Designing a nanobody against a bacterial HTH cro/C1-type domain

How does a binder cover an oily patch of helix while accommodating the charged side chains beside it? Nonpolar surfaces favor a close fit that excludes water, whereas charges and backbone groups need either water or a polar partner. Our target, a bacterial HTH cro/C1-type domain-containing protein, poses both demands at one site.

The target sequence: MTVSETKPSSRMKVAENVRVLRMAMGVSQEALALKAGFHRTYVSQVEREMVNLTVDNLDKLARALKVDSARLLAIPRKKKEKASP

The starting nanobody: EVQLVESGGGLVQTGGSLRLSCTASGSISSFDFIGWYRQVPGTQYELVAGIFLDESLMYEDSVKGRFTISRDNAKNTLYLQMNSLKPEDTGMYYCAGVRPGSNSPSWGQGTQVTVSS

Co-folded model of the target and the binder:
Amino acid sequence: MTVSETKPSSRMKVAENVRVLRMAMGVSQEALALKAGFHRTYVSQVEREMVNLTVDNLDKLARALKVDSARLLAIPRKKKEKASP
Amino acid sequence: EVQLVESGGGLVQTGGSLRLSCTASGSISSFDFIGWYRQVPGTQYELVAGIFLDESLMYEDSVKGRFTISRDNAKNTLYLQMNSLKPEDTGMYYCAGVRPGSNSPSWGQGTQVTVSS
Repeated sequence: MTVSETKPSSRMKVAENVRVLRMAMGVSQEALALKAGFHRTYVSQVEREMVNLTVDNLDKLARALKVDSARLLAIPRKKKEKASP
Repeated sequence: EVQLVESGGGLVQTGGSLRLSCTASGSISSFDFIGWYRQVPGTQYELVAGIFLDESLMYEDSVKGRFTISRDNAKNTLYLQMNSLKPEDTGMYYCAGVRPGSNSPSWGQGTQVTVSS
């Protein structure tokens, strides 16, 4: 019971938006990481909220996902806040 | 298990219009992301247009100003209005979406769009 559910952090926003878009693109975490020019485990770490992303790395993810970088900070889920492990 | 069924594809002249429909067996408004994809044979899928849960829209650059994505939640239907069609828009068009908690997208079967010169 260590997670605050009052407001999503920027790490949580990026994690959820990257997951949704990566799945929408039909690519694995490793495939996205390689496409964006990262180590093969980077996207996994991003989606697990273990990375303090730089703005430049956010841009690399957004380019690989073909969205504006602001999209990765959008509020990811409104009707369903049930986190799953 | 949400099923997606596309319709509305066909043969059309350059400059013409088509409207694609994708009907969902469940609530179409519950997807974290739902959109239209296309594939030219021998290539990978590309996202053409999509709608996020917050209703913001996304378009591939080559279709901006020509295609309009929309959805009708009461009919559980996603639409793609395609105007000013070009031969390079030819391909198989798929409806697909990502549901909350899902580990894989839901895909339709596809509908063929052929634009003749």

Every structure and outcome here is computed, and none is measured at the bench. Numbering runs sequentially along each chain, without an antibody scheme.

At the outset, the binder's Phe33 in CDR1, framework Tyr37 and Val98 in CDR3 gather around the target helix carrying Val20, Met23 and Ala24. CDR2 reaches target Leu21, Val67, Arg71 and Arg77. Each candidate is built on the current lead and compared with it, beginning with this design.

1. With Phe33→Trp + Val98→Met, the modelled interaction gets weaker. The original side chains together cover target Val20, Met23 and Ala24, but the variant has no dependable placement. Larger groups may crowd the helix, though we cannot blame either change alone. The starting design stays.

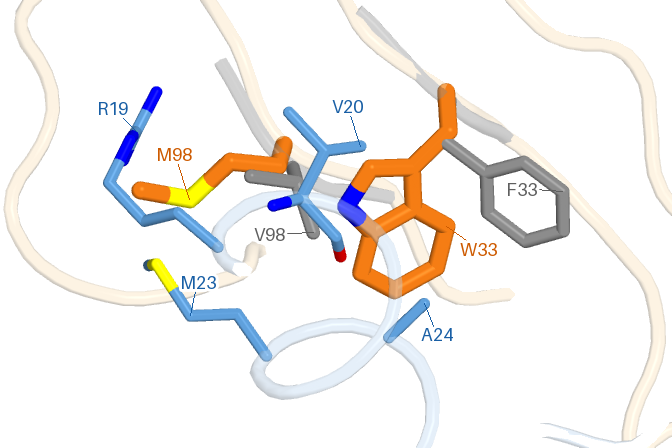
Phe33→Trp + Val98→Met laid onto the earlier pose, with old side chains gray, new ones orange, and target Arg19, Val20, Met23 and Ala24 blue. Only one of the repeated predictions is pictured each time, with dashes for its possible hydrogen bonds; the discussion ignores those that don't recur across predictions.

2. Val98→Ile leaves the modelled interaction about the same. Isoleucine rests against target Met23 and Ala24, just as valine does. There seems to be room for an extra carbon but no reward for it, so valine remains.

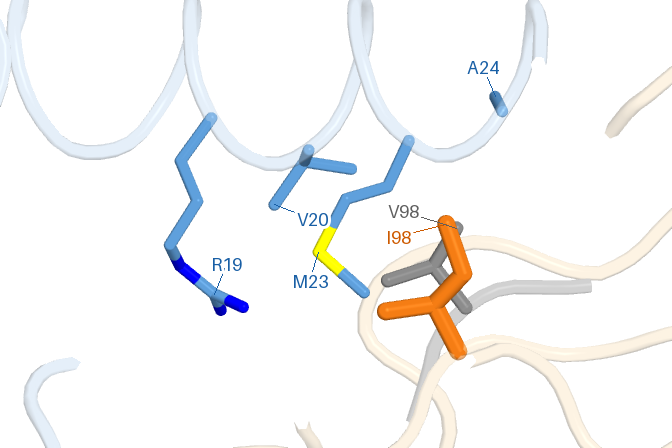
Val98→Ile beside target Arg19, Val20, Met23 and Ala24.

3. Next is Gly101→Pro in CDR3, and the modelled interaction weakens. Glycine only grazes target Arg19, yet with proline the binder's position becomes uncertain. Proline restricts the backbone and may forbid a loop shape that glycine allows. We keep glycine.

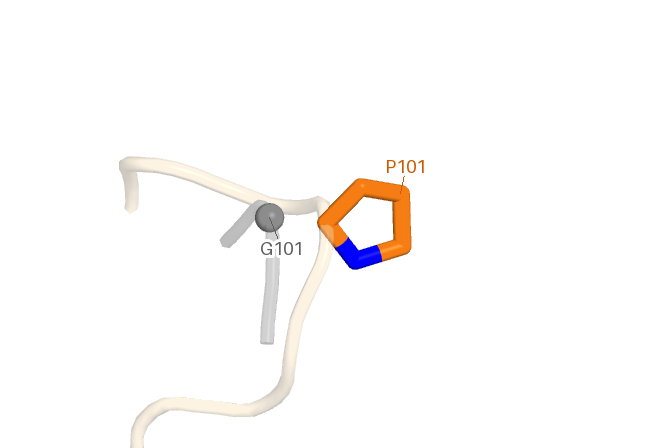
Gly101→Pro, with no target residue near enough to draw.

4. Phe33→Ile gives a weaker modelled interaction. The ring lies against target Val20 and Ala24, and with isoleucine no reliable arrangement emerges. Both are hydrophobic, which suggests that the ring's flat shape or reach matters. Phenylalanine stays.

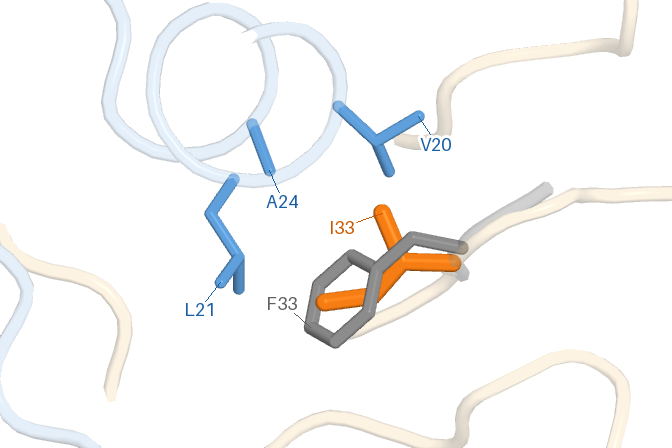
Phe33→Ile with target Val20, Leu21 and Ala24.

5. With Asp32→Trp + Pro105→Leu, in CDR1 and CDR3, the modelled interaction is essentially unchanged. Tryptophan preserves contact with target Val20 but gives up aspartate's salt bridge to Arg19. Leucine, like proline, skims target Met23, and also brushes Ala24. The salt bridge may be dispensable, or its loss offset. Neither change is kept.

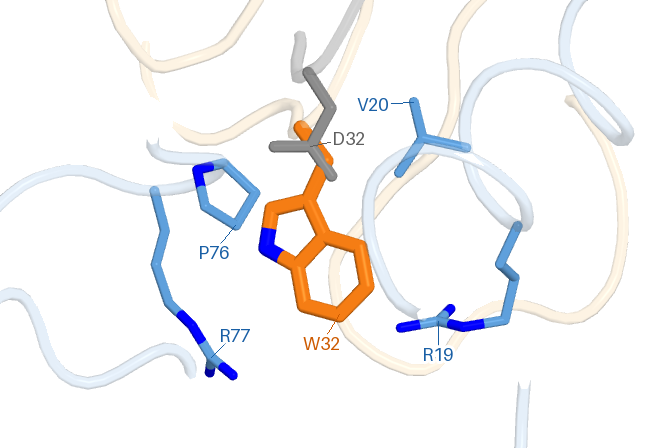
Asp32→Trp among target Arg19, Val20, Pro76 and Arg77.

6. Pro105→Arg makes the modelled interaction stronger. Where proline hardly reaches target Met23, arginine lies against Met23 and Ala24 and hydrogen-bonds to their backbone. Carbonyls near a helix end often lack partners, which probably suits this long hydrogen-bond donor. Although binder Phe33 loses contact with target Val20, this becomes the current lead.

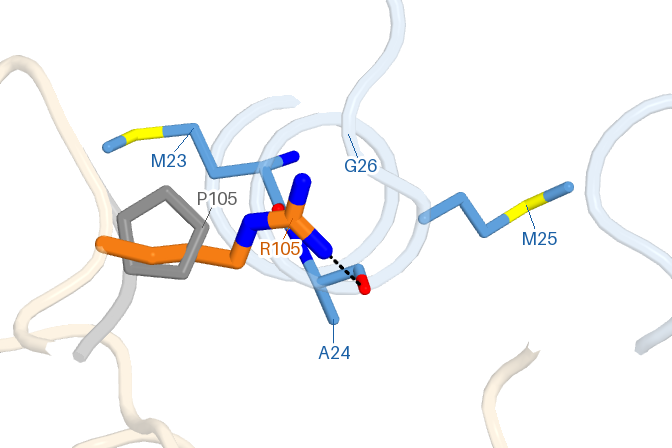
Pro105→Arg beside target Met23, Ala24, Met25 and Gly26.

7. After Arg99→Tyr in CDR3, the modelled interaction is weaker. Arginine makes glancing contact with target Arg19, and tyrosine finds no lasting partner. Meanwhile binder Val98 and Arg105 both lose their hold on target Ala24, so position 99 may help to arrange the loop. The change is dropped.

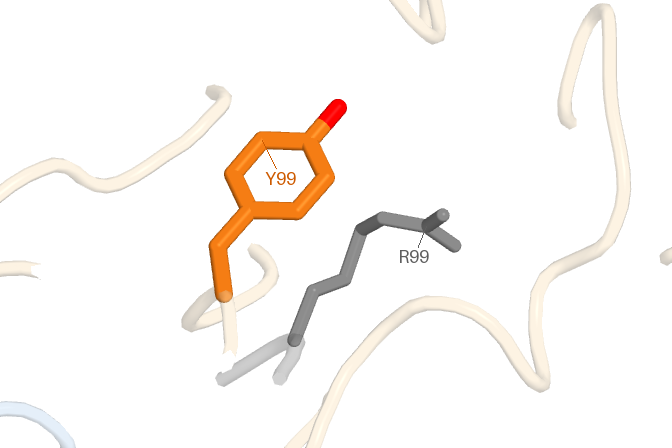
Arg99→Tyr, with no target residue within drawing range.

8. Asp54→Gln in CDR2 strengthens the modelled interaction. A salt bridge to target Arg71 gives way to packing against Arg77. Binder Phe52 gains target Asn17 and Val20, and binder Val98 also reaches Val20, while binder Leu53 and Arg105 lose packing on Arg77 and Ala24, respectively. The neutral amide may let the binder settle better on the helix. This is now the current lead.

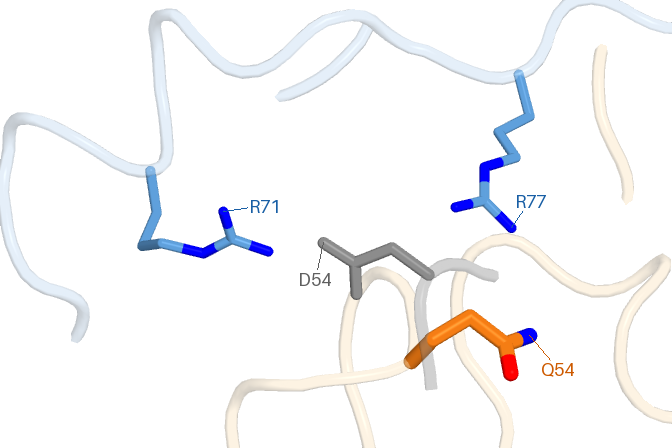
Asp54→Gln with target Arg71 and Arg77.

9. With Phe33→Tyr, the modelled interaction becomes much weaker. Either ring touches target Ala24, and binder Arg105 even regains packing there, so the contacts do not explain the drop. Burying an unpaired hydroxyl is one possible cost. We retain phenylalanine.

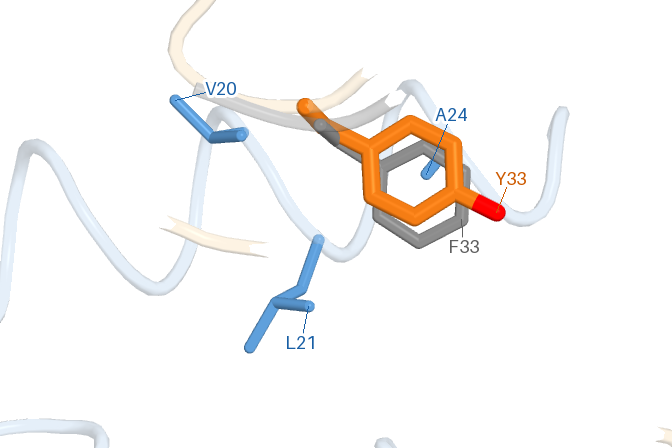
Phe33→Tyr near target Val20, Leu21 and Ala24.

10. Ser56→Arg in CDR2 weakens the modelled interaction. Serine hydrogen-bonds to target Arg71, whereas arginine packs against it and brings positive charges together. Repulsion and the lost bond plausibly outweigh the packing, and the current lead stands.

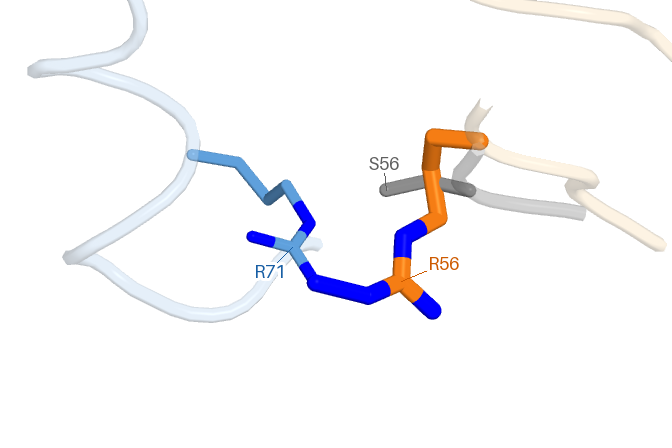
Ser56→Arg next to target Arg71.

11. For Val98→Gly, the modelled interaction is far weaker. Valine's packing on target Val20 and Met23 disappears, and binder Phe52 and Met58 lose target Asn17 and Leu21, respectively. CDR1 gains backbone hydrogen bonds to target Arg77 and a salt bridge to Arg19, but these apparently cannot replace the nonpolar fit. Valine stays.

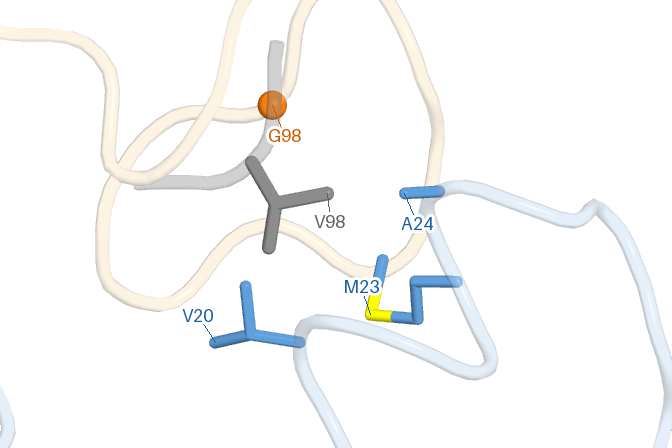
Val98→Gly facing target Val20, Met23 and Ala24.

12. Ser27→Ala + Gly101→Arg leaves the modelled interaction roughly level. Position 27, in CDR1, has no consistent target contact either way. At 101, faint contact with target Glu16 and Arg19 becomes a hydrogen bond from the binder's backbone to Glu16. The pair brings no evident benefit and is not carried forward.

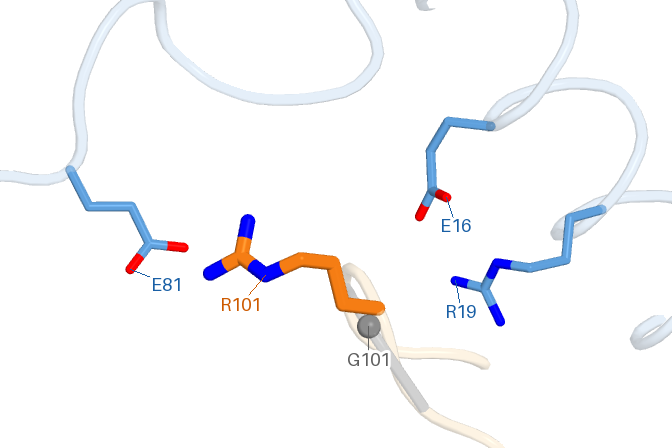
Gly101→Arg with target Glu16, Arg19 and Glu81.

13. In CDR3, Pro100→Asn + Arg105→His makes the modelled interaction much weaker. Proline's packing on target Lys78 and Lys79 gives way to marginal contacts. Histidine still touches target Met23 but lacks arginine's bonds to the Met23 and Ala24 backbone, perhaps for want of reach. Either loss could matter, and a new hydrogen bond from binder Asn103 to target Arg19 does not compensate. Both changes are dropped.

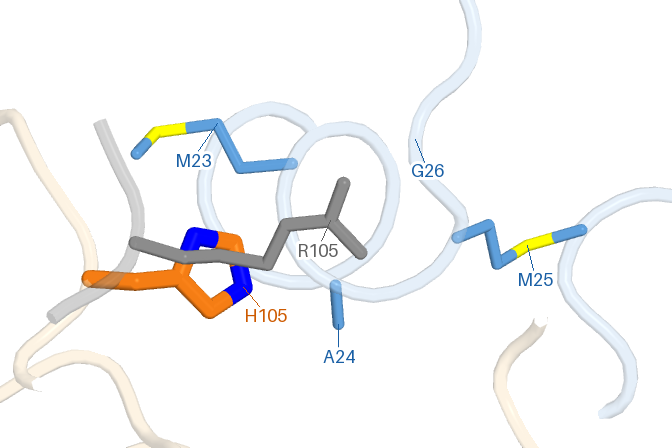
Arg105→His beside target Met23, Ala24, Met25 and Gly26.

14. With Leu53→Lys + Glu55→Ile in CDR2, the modelled interaction gets weaker. In the current lead, leucine rests on target Arg71 and glutamate forms a salt bridge with it. Their replacements only skim the target. Removing an acid and adding a base probably suits this arginine-bearing surface poorly, though the effects are not separated. Neither is kept.

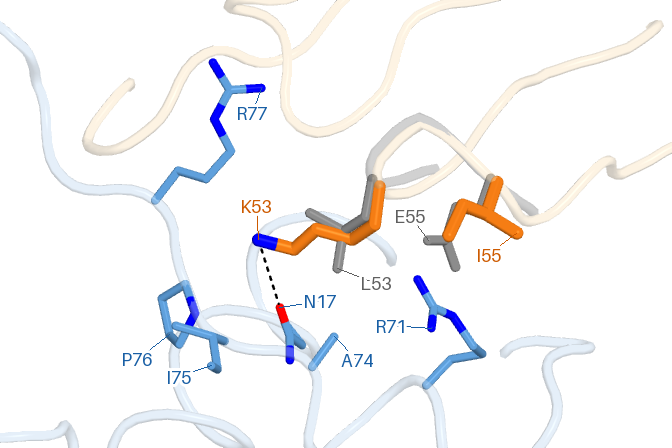
Leu53→Lys + Glu55→Ile among target Asn17, Arg71 and Ala74 through Arg77.

15. Asp32→Tyr + Phe52→Val weakens the modelled interaction sharply. Aspartate sits by target Glu16 and Val20, while the CDR2 phenylalanine spans target Asn17, Val20, Leu21 and Arg71. The variant cannot be placed with confidence. Losing that broad ring is a likely cause, but tyrosine may contribute. The current lead holds.

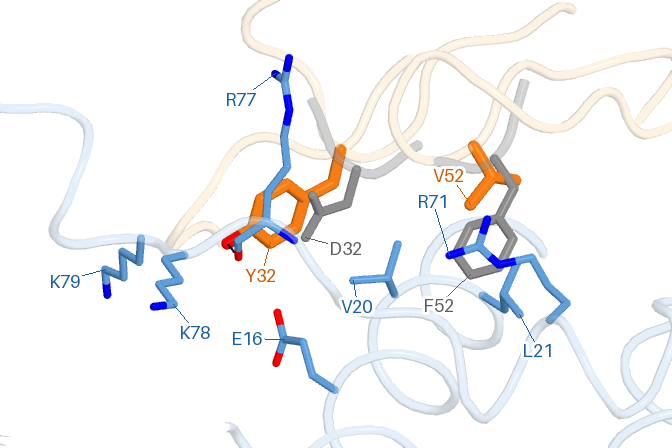
Asp32→Tyr + Phe52→Val with target residues including Glu16, Val20, Leu21 and Arg71.

16. With Asp32→Leu + Ser56→Phe, the modelled interaction gets stronger. Leucine removes a negative charge near target Glu16, keeps Val20 and adds Pro76. Phenylalanine trades serine's hydrogen bond to target Arg71 for packing on Arg71 and Ala74. Binder Leu53 also gains target Ala74 and Pro76, and binder Gln54 bonds to the target's Arg77 backbone. Less repulsion and broader nonpolar contact may both help, and the changes enter the current lead together.

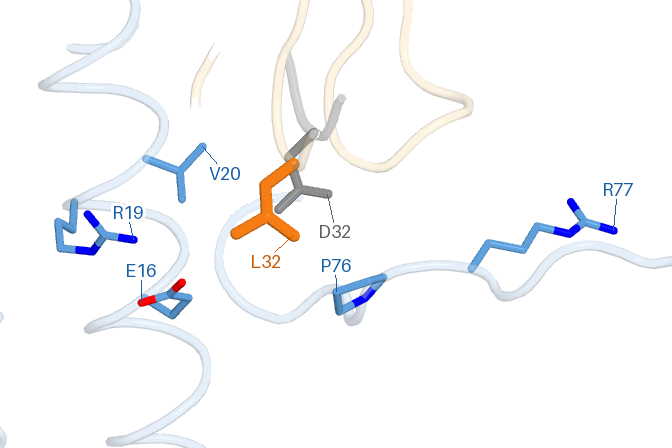
Asp32→Leu among target Glu16, Arg19, Val20, Pro76 and Arg77.

17. Leu53→Phe produces a far weaker modelled interaction. Leucine fits against target Ala74 and Pro76, while the ring leaves Ala74 and spreads over Glu16, Asn17, Val20, Pro76 and Arg77. Binder Leu32 loses target Pro76, Gln54 its backbone partner, and Val98 its contact with target Val20. The bulkier group appears to displace its neighbors, so leucine stays.

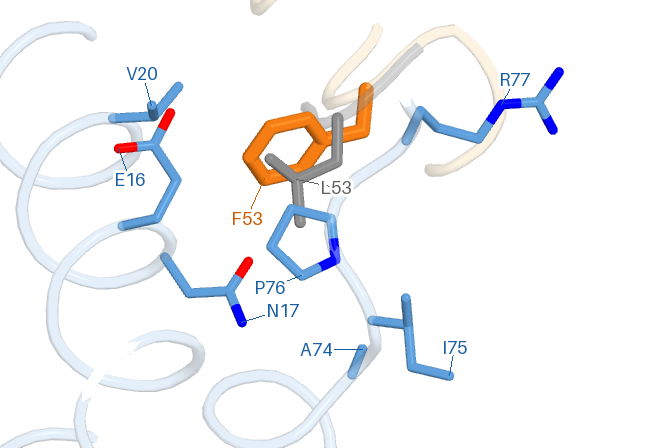
Leu53→Phe with target Glu16, Asn17, Val20 and Ala74 through Arg77.

The best design overall is candidate 16, carrying Asp32→Leu + Asp54→Gln + Ser56→Phe + Pro105→Arg. Its modelled interaction is much stronger than the starting design's, and its interface is predicted with confidence.

The final sequence: EVQLVESGGGLVQTGGSLRLSCTASGSISSFLFIGWYRQVPGTQYELVAGIFLQEFLMYEDSVKGRFTISRDNAKNTLYLQMNSLKPEDTGMYYCAGVRPGSNSRSWGQGTQVTVSS

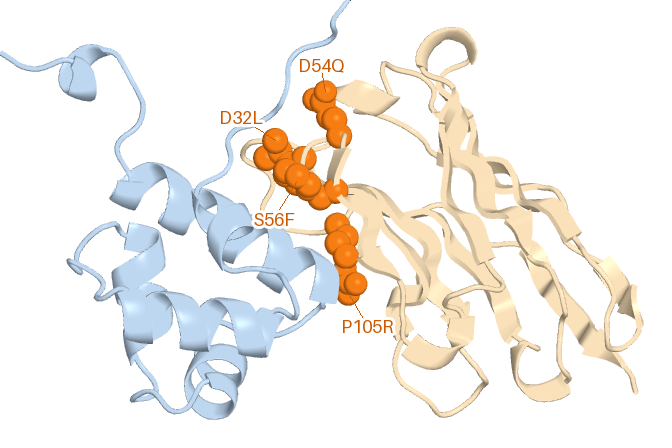
The whole final complex, with the target pale blue, the binder pale orange and side chains that differ from the start as orange spheres.

So what does this target want? Along its helix from Val20 to Ala24, the predictions favor closely fitted nonpolar side chains on the binder: phenylalanine at 33, probably phenylalanine at 52, and valine or isoleucine at 98. At the helix end they favor binder Arg105, which joins Tyr37 in hydrogen-bonding to the target backbone. Binder Met58 covers target Leu21 and Val67, though neither it nor Tyr37 is varied here.

Toward the target's Arg71 to Arg77 stretch, the predictions favor binder Leu32 and Phe56 as a pair, leucine at 53 and neutral glutamine at 54. Binder Glu55 supplies a complementary charge, pairing with target Arg77 in the final model.

They disfavor tyrosine or isoleucine at binder position 33, phenylalanine at 53, arginine at 56 and glycine at 98. Even beside the main contacts, tyrosine at 99 and proline at 101 carry a predicted cost. In these models a salt bridge can be worth giving up, and a side chain that touches more of the target can still spoil the fit of its neighbors.